Side-chain substitutions in a minibinder directed at a bacterial dTTP/UTP pyrophosphatase

The starting design was a 63-residue minibinder that laid two helices against a bacterial dTTP/UTP pyrophosphatase. All structures and binding effects described here were computed rather than measured.

Target sequence: MILASKSPRRKALLEELKWEFLVVEANIDEDRPAHLVKKEHAEYLSIKKAAAILIDSERDIVVAADTVVYLGESHLGKPENLPEARTMLNSLSGKRHEVITGVTMRTLRRTITFSCVTEVQFAILSKDDIETYIEEYNPYDKAGSYGIQELITPDGERIGPLKIDKVVGSYTNVMGLPINELQGEMKGFSIPK

Starting binder sequence: MRERERERRRRRREFRQFLQEVNFRLLIGMIIALIFGDEELFEILREMLRALREIRREFRRRR

Predicted structure:
Amino acid sequence: MILASKSPRRKALLEELKWEFLVVEANIDEDRPAHLVKKEHAEYLSIKKAAAILIDSERDIVVAADTVVYLGESHLGKPENLPEARTMLNSLSGKRHEVITGVTMRTLRRTITFSCVTEVQFAILSKDDIETYIEEYNPYDKAGSYGIQELITPDGERIGPLKIDKVVGSYTNVMGLPINELQGEMKGFSIPK
Amino acid sequence: MRERERERRRRRREFRQFLQEVNFRLLIGMIIALIFGDEELFEILREMLRALREIRREFRRRR
């Protein structure tokens, strides 16, 4: 299996599942048709990433993923600097947002794409907690300026300075790879056409 | 700024990063414990995360 991602979180999740894989970077531009939003946005980029990996064996399986964050109709990317991270977290404060991962699995013969949506709702966030989070956790590599693994346990216990009130859906999806859904799709993908 | 001050700031940054890595590994372990239904391991890791949270608070306060 080839993981088309450099995400430390995606790599760690697959390693702990004891999947054997190689990491290959999919260097793509992230341009998309403007009408592709939410699920279509994530799926499109996952397809593009998977297609960029060269394979030449019937046994090669490429797994690519792309995670996007949406507050209503607004896409929240990775912050470039402290003011941008602050602005994103302030905008998420007290609101529900969607974390969407598109996943594409590709062989020489088959391509399957799916997506997973998780709703996350922050409590109202204080200015001090936002500043503490950015300073201590450096969320510049994370869409929406946060990582769920630093804030709440999978069973809902608060462990970080930004309070999450509700998570509806897959926890690992928010980390960037919906593990349970991928395992289910992988079983069907390995069965003969 | 003195050489000792630069070295102190570098070591504080490195230790902060270390605490983040420990948090990440504990959280991954909790996820795996859930997948395999190992409730006892999950609870042990939860207690370790609680302790880590207090360590991170104290480290931040000593600034």
């Amino acid at each position: 299996m080839i993981l088309a991602s450099k995400s430390p979180r995606r790599k760690a999740l697959l390693e702990e599942l004891k999947w054997e894989f190689l990491v290959v970077e999919a260097n793509i531009d992230e341009d998309r048709p403007a009408h592709l939003v939410k699920k279509e946005h994530a799926e499109y980029l996952s397809i593009k990433k998977a297609a960029a990996i060269l394979i030449d064996s019937e046994r090669d399986i490429v797994v690519a993923a792309d995670t996007v964050v949406y507050l209503g109709e607004s896409h929240l990317g990775k912050p470039e600097n402290l003011p941008e991270a602050r602005t994103m977290l302030n905008s998420l404060s007290g609101k529900r947002h969607e974390v969407i991962t598109g996943v594409t699995m590709r062989t020489l013969r088959r391509t399957i794409t799916f997506s997973c949506v998780t709703e996350v709702q922050f409590a109202i966030l204080s200015k001090d907690d936002i500043e503490t989070y950015i300073e201590e956790y450096n969320p510049y590599d994370k869409a929406g300026s946060y990582g769920i693994q630093e804030l709440i346990t999978p069973d809902g216990e608060r462990i970080g300075p930004l309070k999450i009130d509700k998570v509806v859906g897959s926890y690992t999806n928010v980390m960037g790879l919906p593990i349970n859904e991928l395992q289910g799709e992988m079983k069907g993908f390995s069965i003969p056409k | 700024m003195r050489e000792r001050e630069r070295e102190r700031r570098r070591r504080r940054r490195e230790f902060r990063q270390f605490l983040q890595e420990v948090n990440f590994r504990l959280l991954i372990g909790m996820i795996i414990a859930l997948i395999f239904g190992d409730e006892e391991l999950f609870e042990i890791l939860r207690e370790m995360l609680r302790a880590l949270r207090e360590i991170r608070r104290e480290f931040r306060r000593r600034r």

The binder's first helix presented Phe24, Leu27, Ile28 and Ile31 to a largely nonpolar target surface that included Ala12, Leu13, Tyr171 and Met175. Its second helix followed the target loop from Asp155 to Ile159, pairing arginines with the acidic residues there. Each variant was built on, and compared with, the best design so far, termed the working design. Substitutions always refer to the binder.

1. The first variant was Gln20Val + Phe42Glu + Arg56Met + Arg63Tyr. Gln20 had hydrogen-bonded to the backbone of target Glu136, Phe42 and Arg56 had rested on target Asp155 and Tyr137 respectively, and Arg63 had no stable partner. When these substitutions were modeled, the complex was greatly destabilized, and no reliable pose emerged. Removing a hydrogen-bonding side chain and placing an acid beside Asp155 may both have contributed.

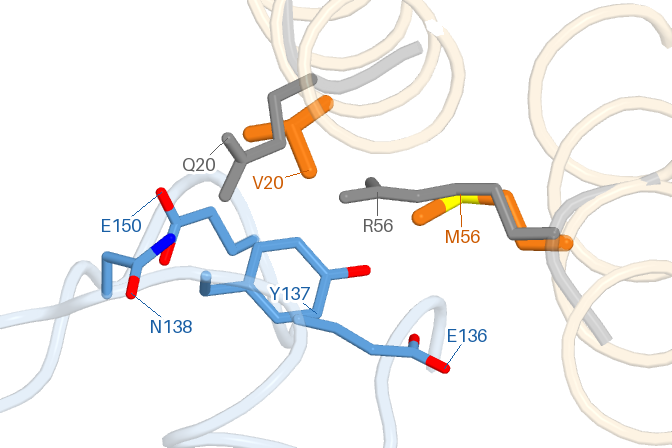
Gln20Val and Arg56Met near target Glu136 and Tyr137, with old side chains in gray, new ones in orange and target residues in blue. The close-ups each come from a single predicted structure, whose polar contacts are dashed; some don't hold up in repeat predictions, and the text doesn't count them.

2. Ile35Leu altered a first-helix residue that only grazed target Leu17 and Ile179. The modeled interface was plausibly as stable as before, and isoleucine was retained. Leucine brushed the same residues and target Asn180, suggesting that this peripheral position was indifferent to branching.

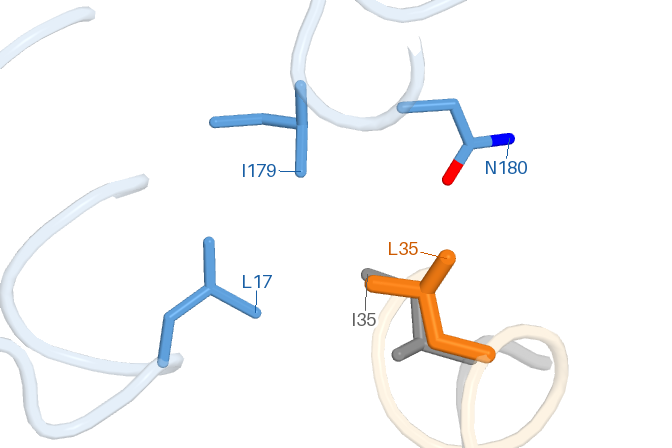
Ile35Leu beside target Leu17, Ile179 and Asn180.

3. Phe24Trp enlarged the ring that lay against target Arg9 and Ala12. The substitution seemed to diminish predicted affinity and was discarded. The binder could not be placed with confidence, perhaps because the bulkier indole did not fit against this target helix.

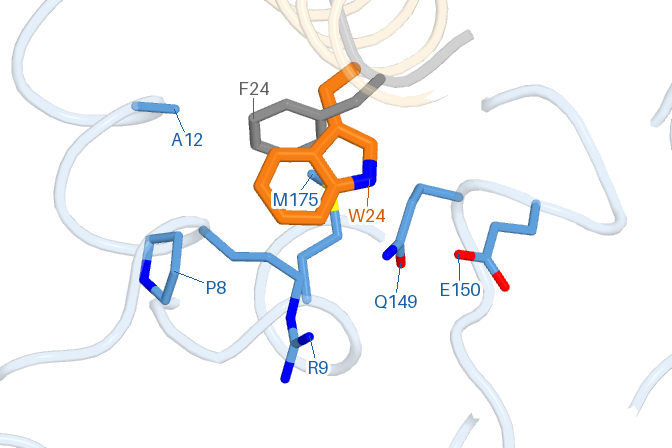
Phe24Trp near target Arg9, Ala12 and Met175.

4. Gln20Asp replaced the amide bonded to the backbone of target Glu136 with a shorter acid. This binder was predicted to underperform the working design, and its pose was uncertain. Aspartate cannot donate a hydrogen bond to a backbone carbonyl, and nearby target Glu136 and Glu150 probably repelled it.

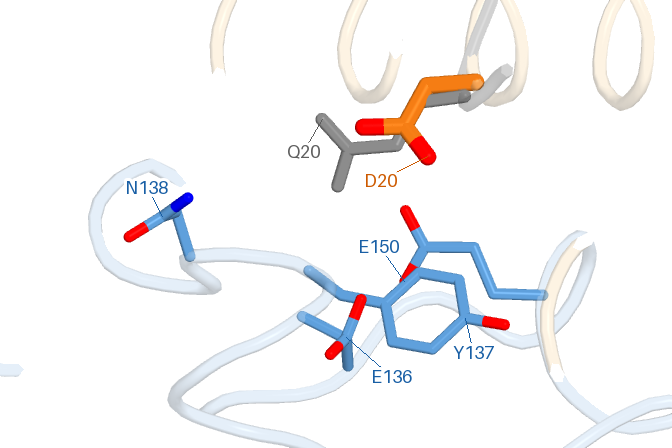
Gln20Asp near target Glu136, Tyr137 and Glu150.

5. Ile28Thr changed a first-helix residue seated on target Ala12, Leu13 and Glu16. When it was modeled, the complex was destabilized. Threonine kept only the Glu16 contact, although binder Ile31 now reached target Pro154. The smaller, polar side chain probably left the nonpolar patch poorly covered.

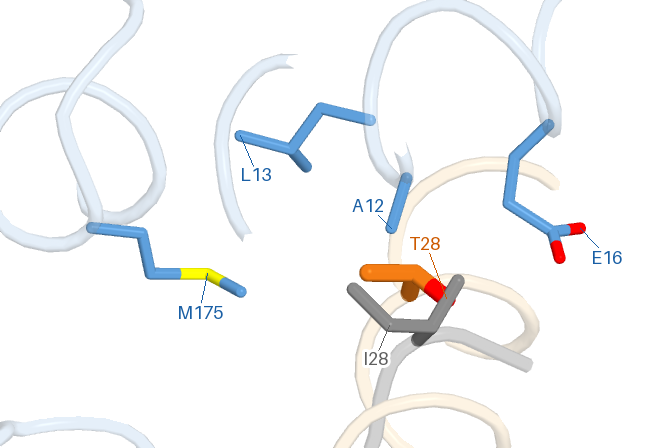
Ile28Thr beside target Ala12, Leu13 and Glu16.

6. Met30Leu exchanged the flexible side chain lying on target Thr153 for a branched one. The computed interface was plausibly less stable, so methionine stayed. Leucine still met Thr153, and the contacts did not explain the loss.

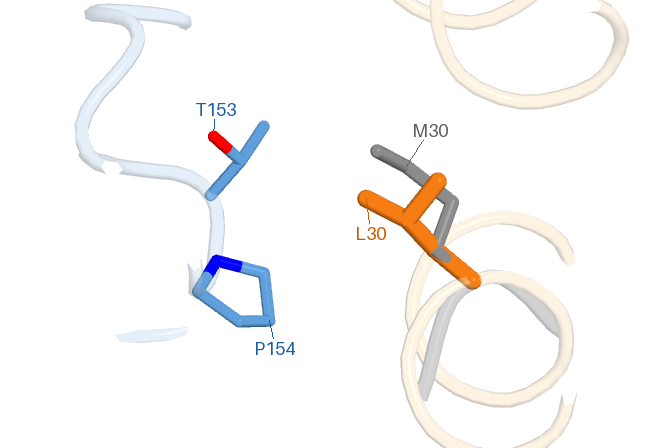
Met30Leu beside target Thr153 and Pro154.

7. Phe24Leu + Ile28Phe + Ile31Arg + Arg60Glu involved both helices. Phe24 and Ile28 had covered the target helix around Ala12, Ile31 had lain on target Tyr171, Thr172 and Met175, and Arg60 on target Thr132 and Glu136. The combination seemed to diminish predicted affinity severely, leaving no dependable pose. A charge in the nonpolar center and an acid facing Glu136 were both credible causes.

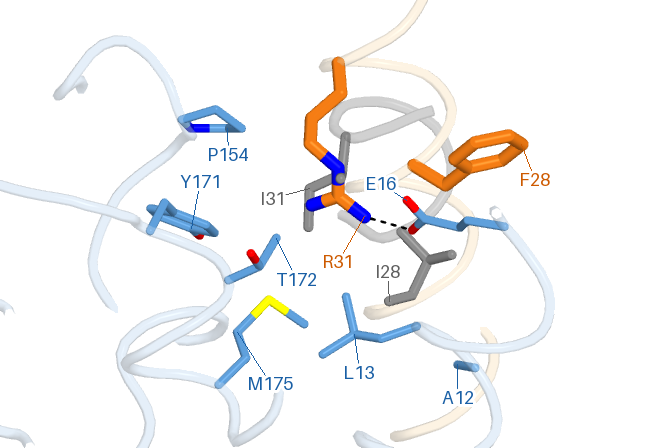
Ile31Arg and Ile28Phe near target Ala12, Leu13, Tyr171 and Met175.

8. Gln20Asn shortened by one methylene the side chain bonded to the backbone of target Glu136. This binder was predicted to outperform the working design by a wide margin, and replaced it. Asparagine kept the hydrogen bond and also settled against target Tyr137. Binder Arg56 gained a hydrogen bond to that tyrosine, while Arg60 ceased to pack on Glu136. The shorter amide probably allowed a closer fit without the charge that aspartate had brought.

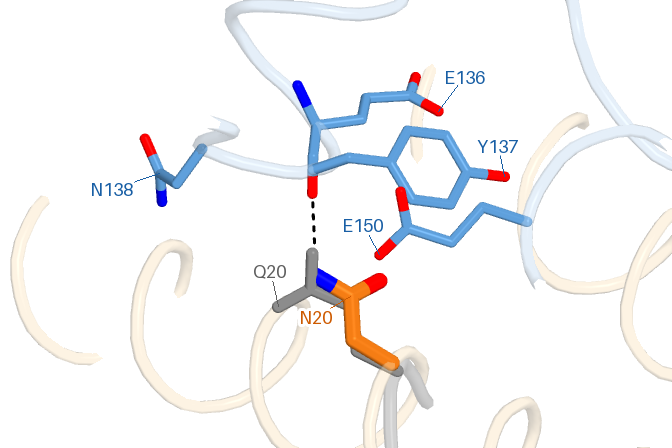
Gln20Asn beside target Glu136 and Tyr137.

9. The next variant was Phe24Leu + Ile28Leu + Ile31Lys + Arg63Pro. Phe24 and Ile28 had flanked target Ala12, Ile31 now lay among target Leu13, Tyr171, Thr172 and Met175, and terminal Arg63 paired with target Glu135. In the model, the complex was strongly destabilized. The leucines kept most of the earlier contacts, but Lys31 touched only target Pro154 and Thr172. Pro63 made no lasting contact, and the binder's Asn20 and Arg53 lost their hydrogen bonds to the target backbone. A charge at position 31 was again suspect, though not tested alone.

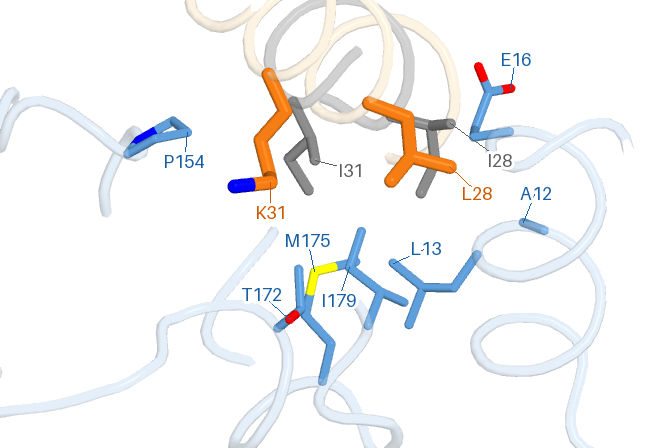
Ile31Lys and Ile28Leu near target Leu13, Pro154, Thr172 and Met175.

10. Arg16Leu + Leu27Thr + Ile28Leu + Arg53Glu followed. Arg16 had rested on target Glu136, Leu27 on Gln149 and Tyr171, and Ile28 on Ala12, Leu13 and Glu16. Arg53 had bonded to the backbone of target Arg158 and lain against Ile159. The predicted interface was plausibly less stable. The new first-helix residues preserved their contacts, and Thr27 added target Pro154 and Met175, but Glu53 scarcely reached the loop. Losing that backbone bond may have outweighed any relief of repulsion from Arg158.

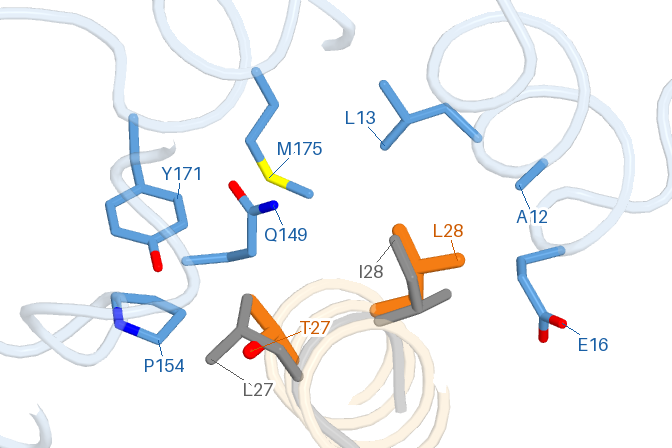
Leu27Thr and Ile28Leu near target Ala12, Leu13, Gln149 and Tyr171.

11. Asn20Thr replaced the amide that engaged target Glu136 and Tyr137. It seemed to diminish predicted affinity, and asparagine was kept. Threonine only skimmed these residues and Glu150, forming no hydrogen bond. Its hydroxyl probably sat too close to the binder's helix to reach the target backbone.

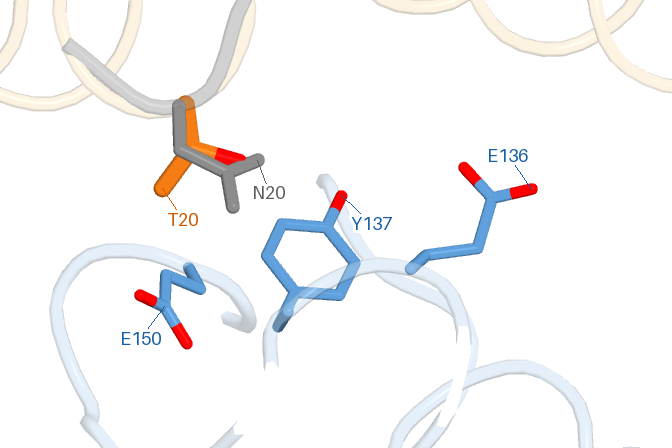
Asn20Thr near target Glu136, Tyr137 and Glu150.

12. Ile32Arg placed a charge at a first-helix position that had touched target Glu16 and Leu17. This binder was predicted to outperform the working design and was carried forward. Arginine gave up Leu17 but formed a salt bridge with Glu16, while binder Phe36 came to rest on target Lys18. At this edge of the nonpolar patch, the ion pair apparently outweighed the arginine's proximity to Lys18.

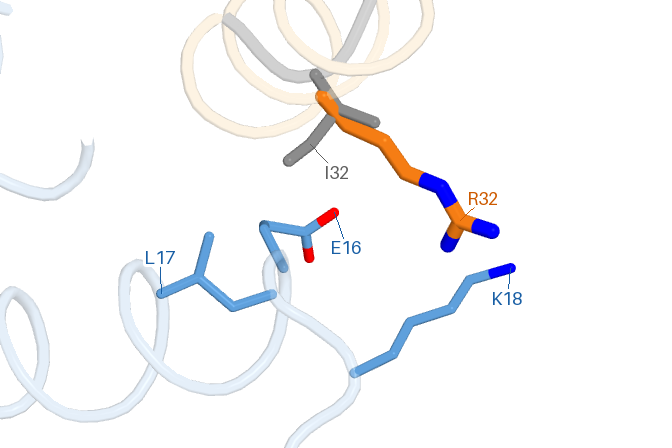
Ile32Arg beside target Glu16, Leu17 and Lys18.

13. Arg16Lys + Ile28Tyr + Arg46Lys + Arg53Glu came next. Arg16 had lain on target Glu136 and Ile28 on the patch around Ala12, while Arg46 had paired with target Asp155 and Glu157, and Arg53 had held the backbone of Arg158. When the set was modeled, the complex was severely destabilized and no trustworthy pose remained. Crowding by Tyr28 and the removal of Arg53 seemed likelier causes than the charge-preserving lysines.

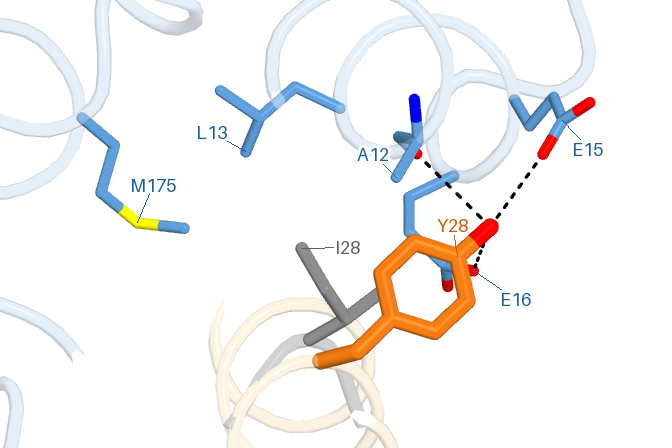
Ile28Tyr near target Ala12, Leu13, Glu16 and Met175.

14. Another variant combined Asn23Gln + Ile28Leu + Phe36Glu + Arg46Lys. Asn23 had bonded to the backbone of target Gln149, Ile28 had covered Ala12, Leu13 and Glu16, Phe36 had leaned on Lys18, and Arg46 had bridged Asp155 and Glu157. The modeled interface was plausibly more stable, and all four substitutions entered the working design. Gln23 bonded instead to target Tyr137, Leu28 kept Ala12 and Glu16, and Glu36 formed a salt bridge with Lys18. Lys46 preserved both ion pairs and added a contact with target Thr153. Better charge matching may have helped, but no single substitution could be credited.

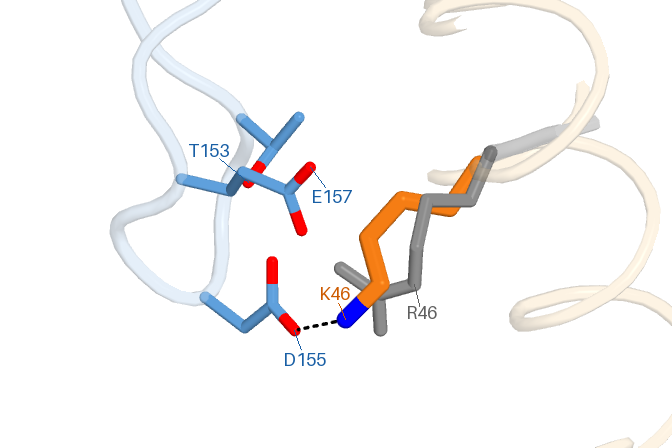
Arg46Lys beside target Thr153, Asp155 and Glu157.

15. Gln23Tyr + Leu27Pro + Glu36Arg + Phe42Trp was then examined. Gln23 had bonded to target Tyr137, Leu27 had nestled among Gln149, Pro154, Tyr171 and Met175, Glu36 had paired with Lys18, and Phe42 had rested on Asp155. The set seemed to diminish predicted affinity sharply. Tyr23 bonded to the backbone of target Ile159 and Trp42 added Pro154, but Pro27 retained only Gln149, and Arg36 faced the like charge of Lys18. Lost packing, repulsion and proline's tendency to distort helices could each have contributed.

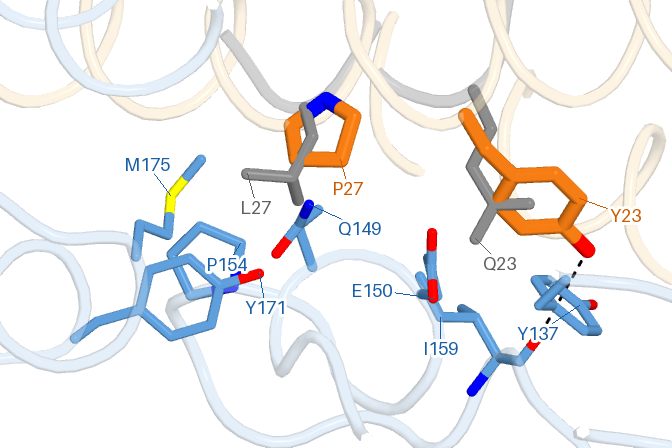
Gln23Tyr and Leu27Pro near target Tyr137, Gln149, Ile159 and Tyr171.

16. Leu27Lys + Arg50Val + Arg53Met + Arg63His altered the central leucine lying on target Tyr171 and Met175, together with arginines that engaged target Glu157, the Arg158 backbone and Glu135, respectively. This binder was predicted to fall far short of the working design. Lys27 bonded to the backbone of target Gln149 but left Pro154, Tyr171 and Met175. Val50 and His63 formed no salt bridges, and Met53 kept only target Ile159. The penalty probably reflected combined losses of nonpolar and polar contact.

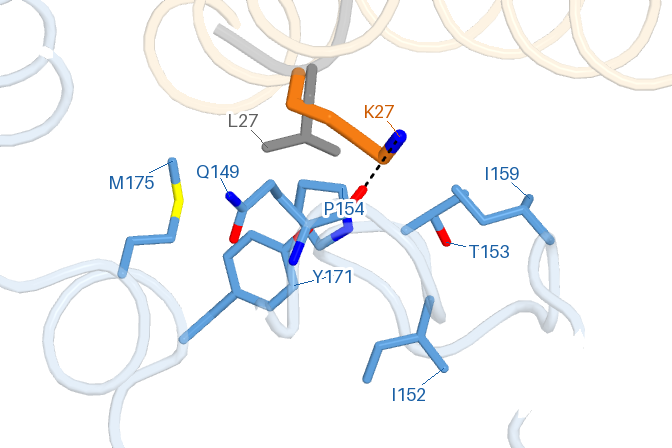
Leu27Lys near target Gln149, Ile159, Tyr171 and Met175.

17. Phe42Tyr added a hydroxyl to the second-helix ring resting on target Asp155. When it was modeled, the stability of the complex was essentially unaffected, and phenylalanine was retained. Tyrosine hydrogen-bonded to the side chain and backbone of Asp155, but binder Arg32 no longer packed on target Glu16, and Arg63 lost its salt bridge with Glu135. The gains and losses may have canceled.

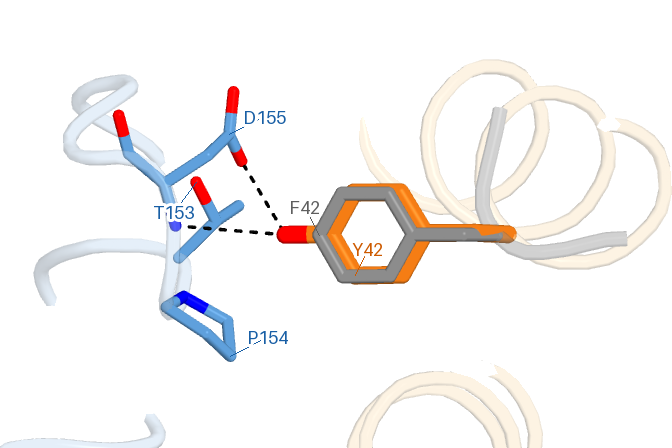
Phe42Tyr beside target Pro154 and Asp155.

The best design overall was variant 14, which differed from the start by Gln20Asn + Asn23Gln + Ile28Leu + Ile32Arg + Phe36Glu + Arg46Lys. Its interface was modeled with confidence, and it was predicted to bind far better than the starting design.

Final binder sequence: MRERERERRRRRREFRQFLNEVQFRLLLGMIRALIEGDEELFEILKEMLRALREIRREFRRRR

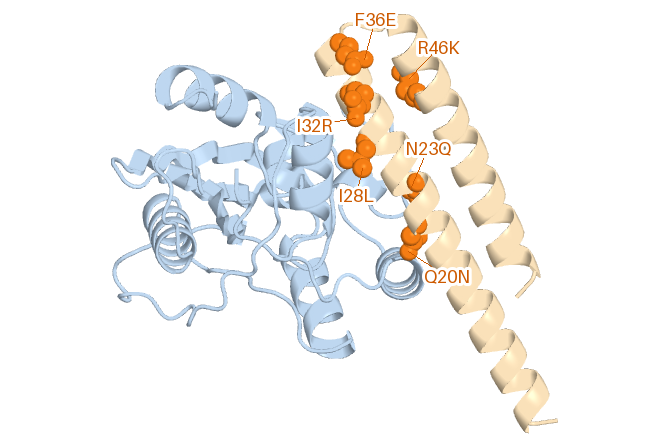
The final complex, with the target in pale blue, the binder in pale orange and side chains that differ from the start as orange spheres.

Taken together, the predictions favored a nonpolar center on the binder's first helix: phenylalanine at 24, methionine at 30, and medium-sized aliphatic residues at 27, 28 and 31, covering the target around Ala12, Thr153, Tyr171 and Met175. Beside it, the clearest preference was for a short, neutral amide at binder position 20, where asparagine engaged the backbone of target Glu136 and the side chain of Tyr137.

Around this center, the predictions favored complementary charge. Arginine at 32 faced target Glu16, and the best design also set glutamate at 36 against Lys18 and basic residues at 46 and 50 against the acidic Asp155–Glu157 loop. It kept Arg53 on the backbone of target Arg158, with Gln23 and Arg56 bonded to Tyr137. Binder positions 35 and 42 tolerated conservative changes without benefit.

The single substitutions to avoid were aspartate or threonine at 20, tryptophan at 24, threonine at 28 and leucine at 30. Charges at 27 or 31, proline at 27, aromatic rings at 28 and replacement of Arg53 also accompanied weaker predicted binding, although only in combination with other changes.